Researcher: The nanobody covers a helical patch and the proline-rich tail of a cytochrome c domain-containing protein from an Opitutae bacterium.

The target sequence is: MSADEDAPTYENLCAACHGADGRGRTPQGRKMKAGDLRESRLTDEQIARQIRHGSPAKTGSSAMPAVGRDLTDTEVEALVRVVKAFRPPAPPPK

The starting nanobody is: DVQLQESGGGLVQAGGSLRLSCAASGSTSRIVAMGWWRQAPGKEREFVARIILSTVTDLADSVKGRFTISIDSAENTLALQMNRLKPEDTAVYYCFAEDNRRYWGQGTQVTVSS

How do they meet?

Modeller: All structures and binding effects here are computed, not measured. Numbering is sequential along each chain, with no antibody scheme. The binder's CDR1 and CDR2 lie against the target helix carrying Arg81, Val82, Ala85 and Phe86, while framework residues, including Trp37, Phe47 and Trp104, line the tail from Pro89 to Pro92. Each trial is compared with the template, the best design so far, which is initially the starting nanobody.

Researcher: What does Arg30Glu/Arg50Glu do?

Modeller: It ranks lower, so the template stays. In CDR1, Arg30 rests against the target's Arg81 despite their like charges. In CDR2, Arg50 hydrogen-bonds to the backbone of the target's Ala85 and Arg87 and touches Pro89. The variant has no reliable pose, but glutamate cannot donate those hydrogen bonds, which may outweigh any relief of repulsion at position 30.

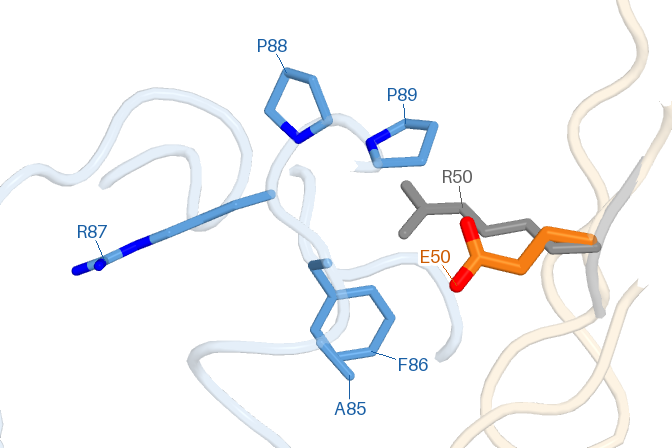
Arg50Glu, overlaid on the template's pose near target Ala85, Arg87 and Pro89, with the old side chain gray, the new one orange and target residues blue. Only one of the repeated predictions is pictured each time, with dashes for its possible hydrogen bonds; the discussion ignores those that don't recur across predictions.

Researcher: And Ile52Leu/Thr57Leu, both in CDR2?

Modeller: That pair is predicted to bind more tightly and becomes the template. Leu52 keeps isoleucine's contacts with the target's Ala85 and Phe86. Thr57 has no consistent contact, whereas Leu57 reaches the target's Asp21 and Phe86, and the binder's Thr55 now meets Ala20. More nonpolar cover for Phe86 is a plausible reason, though the mutations are not separated.

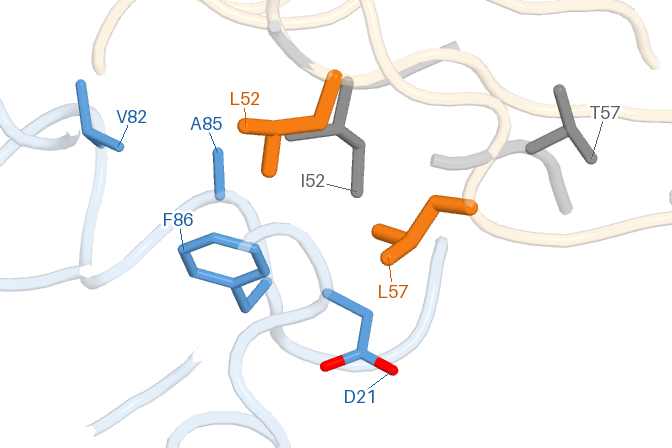
Ile52Leu/Thr57Leu beside target Asp21, Ala85 and Phe86.

Researcher: How does Ala33Leu/Leu53Lys fare?

Modeller: It is expected to hurt binding and is dropped. In the template, Ala33 of CDR1 grazes the target's Ala85, and Leu53 of CDR2 brushes Glu11 and Val82. The variant's placement is uncertain. Leucine might crowd position 33, or lysine might sit poorly beside nonpolar Val82, even with an acid nearby.

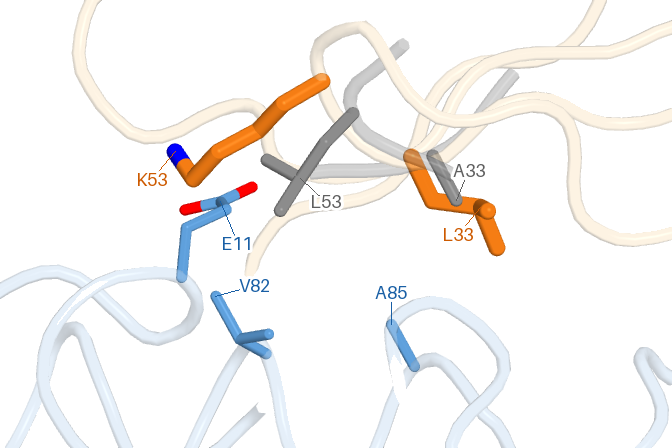
Ala33Leu/Leu53Lys near target Glu11, Val82 and Ala85.

Researcher: What about Leu53Phe/Leu57Gln?

Modeller: The prediction is weaker binding, so both leucines stay. The new contacts cannot be read with confidence. Glutamine puts a polar amide where Leu57 covers the target's Phe86, and phenylalanine adds bulk where Leu53 only skims Glu11 and Val82. Either could be responsible.

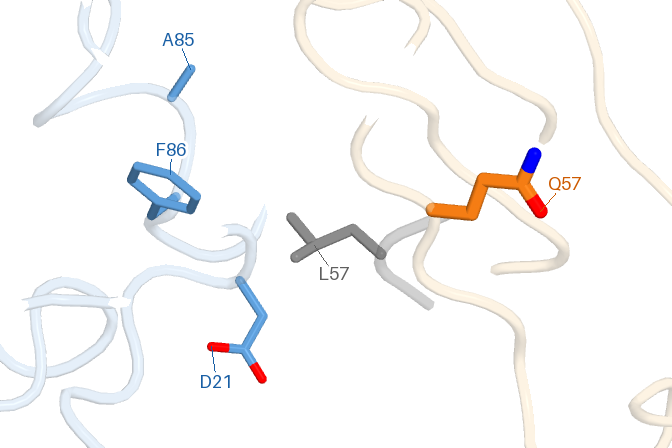
Leu57Gln beside target Asp21, Ala85 and Phe86.

Researcher: Suppose the mutations are Arg30Asp/Leu57Ile.

Modeller: They rank far lower and are set aside. The template's Arg30 lies along the target's Arg81 and hydrogen-bonds to it through the backbone. Aspartate offers the opposite charge, but is short and could be repelled by the target's Glu77. Isoleucine branches closer to the backbone than Leu57 and may fit Asp21 and Phe86 less well. Without a dependable pose, both ideas remain guesses.

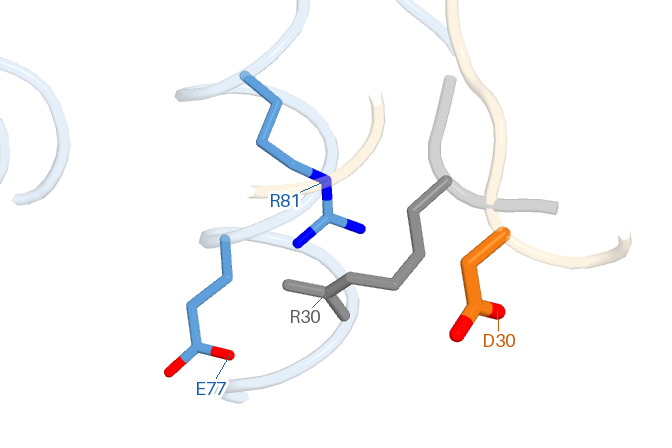
Arg30Asp near target Glu77 and Arg81.

Researcher: What happens with Arg50Gly/Asn100Asp?

Modeller: Predicted affinity falls sharply, and the template is unchanged. No clear pose emerges, but glycine removes the side chain that bonds to the target's Ala85 and Arg87 backbone, a loss shared with the earlier glutamate. In CDR3, Asn100 lightly touches the target's Asp44, Arg81 and Lys84, so aspartate there would face a like charge as well as opposite ones.

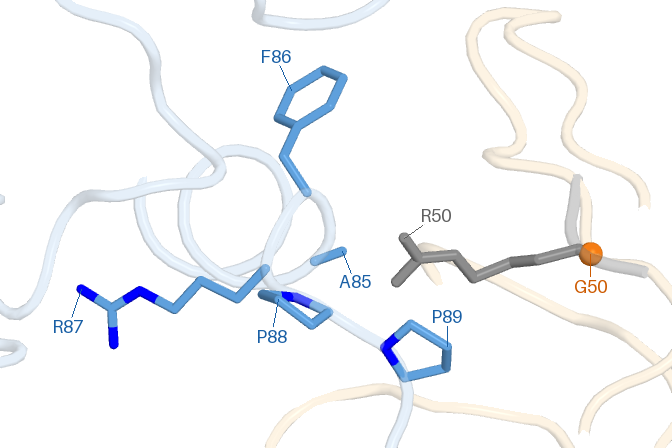
Arg50Gly, overlaid on the template's pose near target Ala85, Arg87 and Pro89.

Researcher: And Leu53Phe/Asn100His?

Modeller: This is expected to reduce affinity greatly and is not kept. Both mutations put rings where the template makes only glancing contact, Leu53 with the target's Glu11 and Val82, and Asn100 with Asp44, Arg81 and Lys84. Light contact need not mean spare room, although the variant's pose is too uncertain to show a clash.

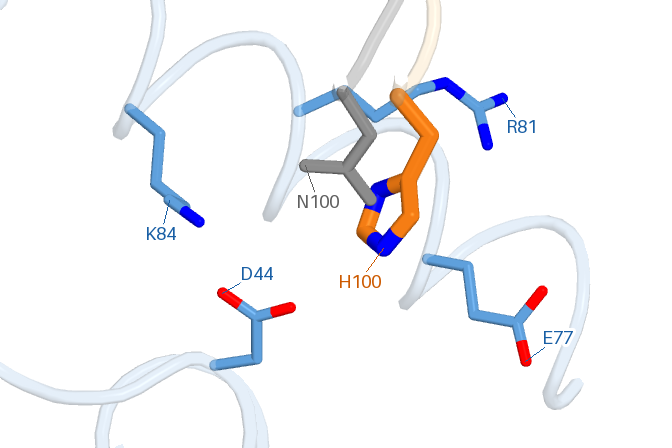
Asn100His among target Asp44, Arg81 and Lys84.

Researcher: What comes of Ser54Gly/Glu98Phe?

Modeller: It ranks higher and becomes the template. Position 54 in CDR2 has no steady contact before or after. In CDR3, Glu98 only grazes the target's Ala85, while Phe98 lies against Lys84 and Ala85. A ring can cover both alanine's methyl group and lysine's hydrocarbon stem, which may explain the gain, though glycine could also contribute by relaxing its loop.

Elsewhere, the binder's Asn100 gains a hydrogen bond to Asp44, and Arg45 and Tyr94 gain contacts with Pro91 and Pro92, respectively. Its Val32 loses touch with Val82, Thr55 with Ala20, and Leu57 with Asp21.

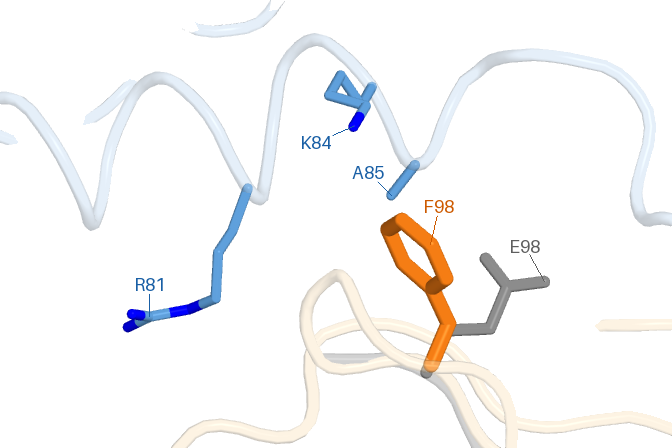
Glu98Phe beside target Arg81, Lys84 and Ala85.

Researcher: How about Arg30Phe/Phe96Met?

Modeller: That pair is predicted to diminish binding severely, so it is discarded. In this template, Arg30 forms a salt bridge with the target's Glu77 besides touching Arg81, and Phe96 of CDR3 rests on Pro89. The variant cannot be placed reliably. Phenylalanine cannot make the salt bridge, and methionine lacks the flat aromatic face that suits proline, but their effects cannot be told apart.

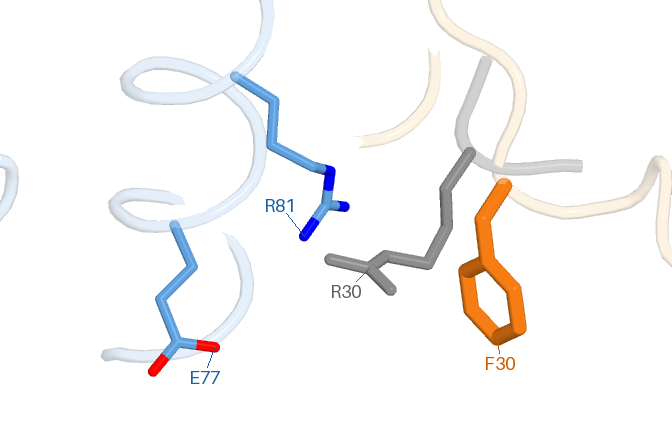
Arg30Phe near target Glu77 and Arg81.

Researcher: What does Thr55Arg do alone?

Modeller: It is predicted to bind much more tightly and is carried forward. Thr55, in CDR2, has no steady contact, and Arg55 just reaches the target's Glu11. The binder's Val32 regains Val82, and Leu57 settles against Asp21 and Phe86. Meanwhile, Arg30 loses its Glu77 salt bridge and Arg50 loses a hydrogen bond to the Phe86 backbone. Attraction to acidic Glu11 may help seat the loop, but so light a contact does not fully explain so large a gain.

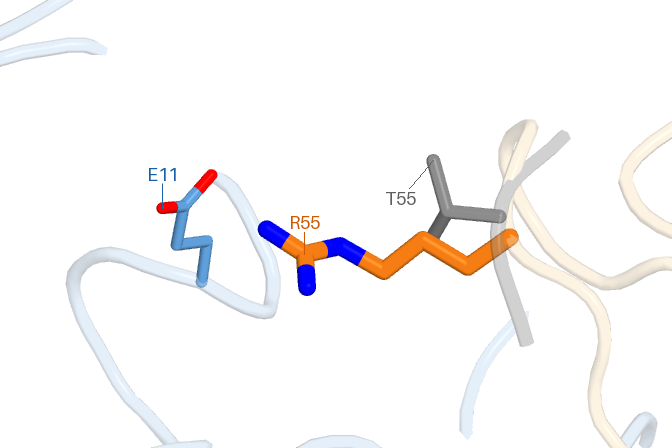
Thr55Arg near target Glu11.

Researcher: And Leu57Ser/Phe98Glu?

Modeller: The variant ranks much lower, leaving the template in place. Small, polar serine replaces the leucine against the target's Asp21 and Phe86, and glutamate returns in place of the ring on Lys84 and Ala85. The pose is unresolved, but losing nonpolar cover at both sites is a likely cost, which a possible charge pairing with Lys84 apparently does not repay.

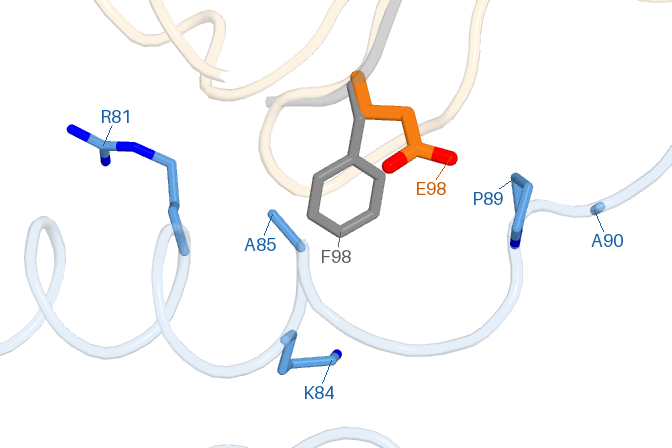
Phe98Glu, overlaid on the template's pose near target Lys84 and Ala85.

Researcher: What is the outcome for Arg30Gly/Phe98Leu?

Modeller: It is expected to hurt badly and is not adopted. Gly30 hardly meets the target's Arg81 and lacks the backbone hydrogen bond. Leu98 keeps Ala85 but loses Lys84. The binder also loses contacts from Tyr94 to Pro92 and Phe96 to Pro89, along with Asn100's hydrogen bond to Asp44. New contacts from Leu53 to Tyr10 and Arg55 to Ala20 seem not to compensate. Either smaller side chain could be loosening the fit.

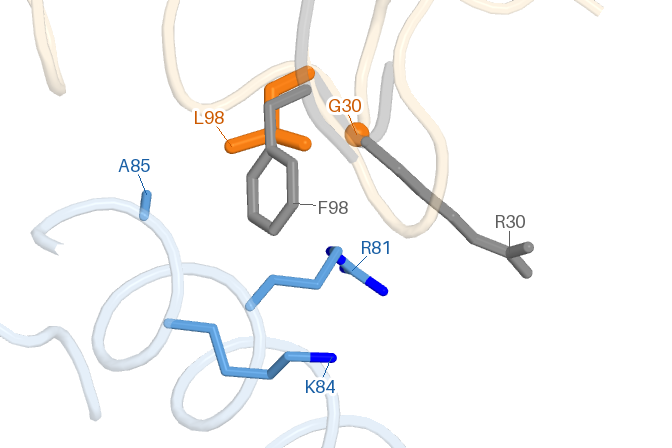
Arg30Gly/Phe98Leu beside target Arg81, Lys84 and Ala85.

Researcher: What about Phe96Arg?

Modeller: Much weaker binding is predicted, so Phe96 stays. Here the loss belongs to a single mutation, although the variant has no trustworthy pose. Arginine replaces the ring against the target's Pro89 with a flexible, charged chain, not far from the target's Arg87. A preference for aromatic contact with proline would fit both this and the earlier methionine variant.

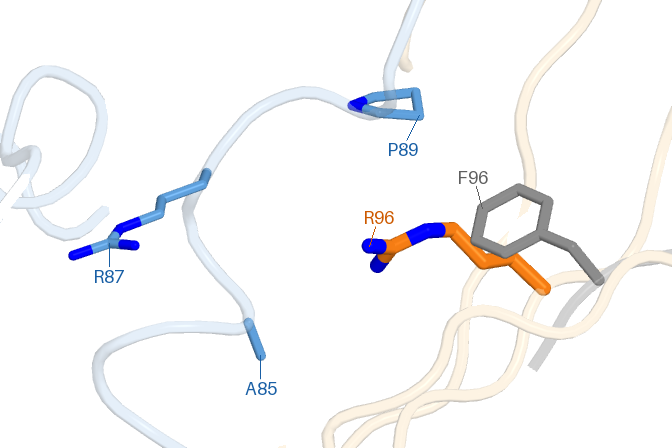
Phe96Arg near target Ala85, Arg87 and Pro89.

Researcher: And Ala33Gly?

Modeller: It ranks lower, and alanine is retained. The light touch on the target's Ala85 disappears, although the binder's Arg50 recovers its hydrogen bond to the Phe86 backbone. The methyl group may fill a small space or steady the binder's own backbone. A snug site would also fit the earlier leucine result, though that involved another mutation.

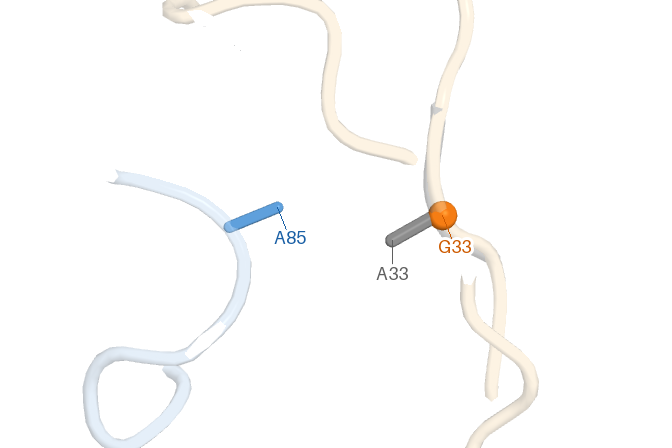
Ala33Gly beside target Ala85.

Researcher: How does Leu52Glu/Arg55Leu compare?

Modeller: A large drop in affinity is expected, and neither mutation is kept. Glutamate puts a charge where Leu52 covers the target's nonpolar Ala85 and Phe86, while leucine at 55 removes the positive charge near Glu11. Both are plausible costs, but the modelled placement is too doubtful to choose between them.

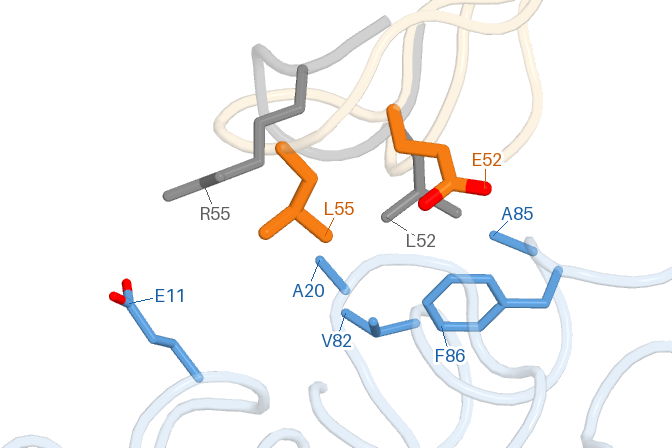
Leu52Glu/Arg55Leu, overlaid on the template's pose near target Glu11, Ala85 and Phe86.

Researcher: What does Leu52Ser/Phe98Thr give?

Modeller: It ranks far below the template, which stays. Leu52 and Phe98 both meet the target's Ala85, with Leu52 also covering Phe86 and Phe98 covering Lys84. No convincing pose is found for the variant. Smaller, hydroxyl-bearing side chains probably leave this stretch of helix poorly covered.

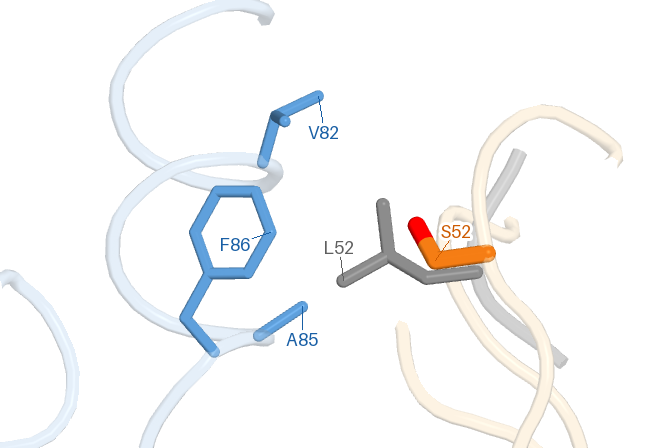
Leu52Ser near target Val82, Ala85 and Phe86.

Researcher: And Arg30Ala?

Modeller: Predicted binding is about the same, so the template keeps Arg30. Ala30 still rests against the target's Arg81, and both the backbone hydrogen bond and the like-charge pairing disappear, perhaps offsetting each other. Arginine therefore seems dispensable here. The earlier losses involving position 30 may reflect their partner mutations or the particular replacements.

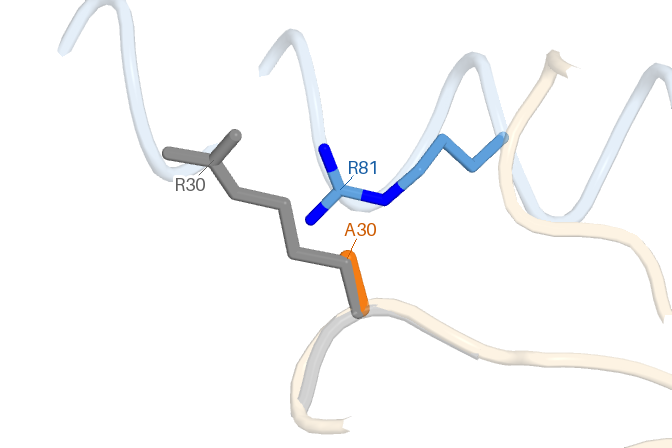
Arg30Ala beside target Arg81.

Researcher: Which design comes out best overall?

Modeller: The one carrying Ile52Leu/Ser54Gly/Thr55Arg/Thr57Leu/Glu98Phe. It ranks far higher than the start, and its interface is predicted with confidence.

Its sequence is: DVQLQESGGGLVQAGGSLRLSCAASGSTSRIVAMGWWRQAPGKEREFVARILLGRVLDLADSVKGRFTISIDSAENTLALQMNRLKPEDTAVYYCFAFDNRRYWGQGTQVTVSS

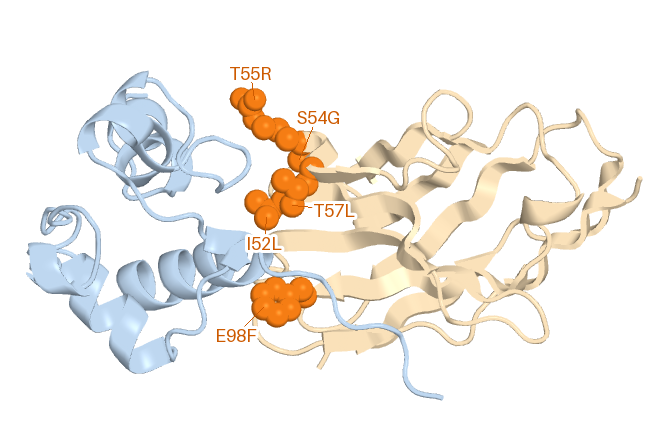
The whole final complex, with the target pale blue, the binder pale orange and side chains that differ from the start as orange spheres.

Researcher: What does this target want from a binder?

Modeller: The predictions favor nonpolar cover for the helix: leucines at binder positions 52 and 57 around the target's Phe86, and phenylalanine at 98 over Lys84 and Ala85. Along the proline-rich tail they favor aromatic residues, with Phe96 directly supported by a single mutation, and Trp37, Phe47, Tyr94 and Trp104 by their contacts alone. The favored polar residues are Arg55 near the target's Glu11, Arg50 bonding to the Ala85 and Arg87 backbone, and Asn100 bonding to Asp44 and Lys84. Position 33 does best with alanine, while position 30 accepts arginine or alanine.

They argue against arginine at 96 and glycine at 33. Less certainly, because the evidence comes from paired mutations, they discourage removing Arg50, putting rings at 53 or 100, and placing small or polar side chains at 52, 57 or 98.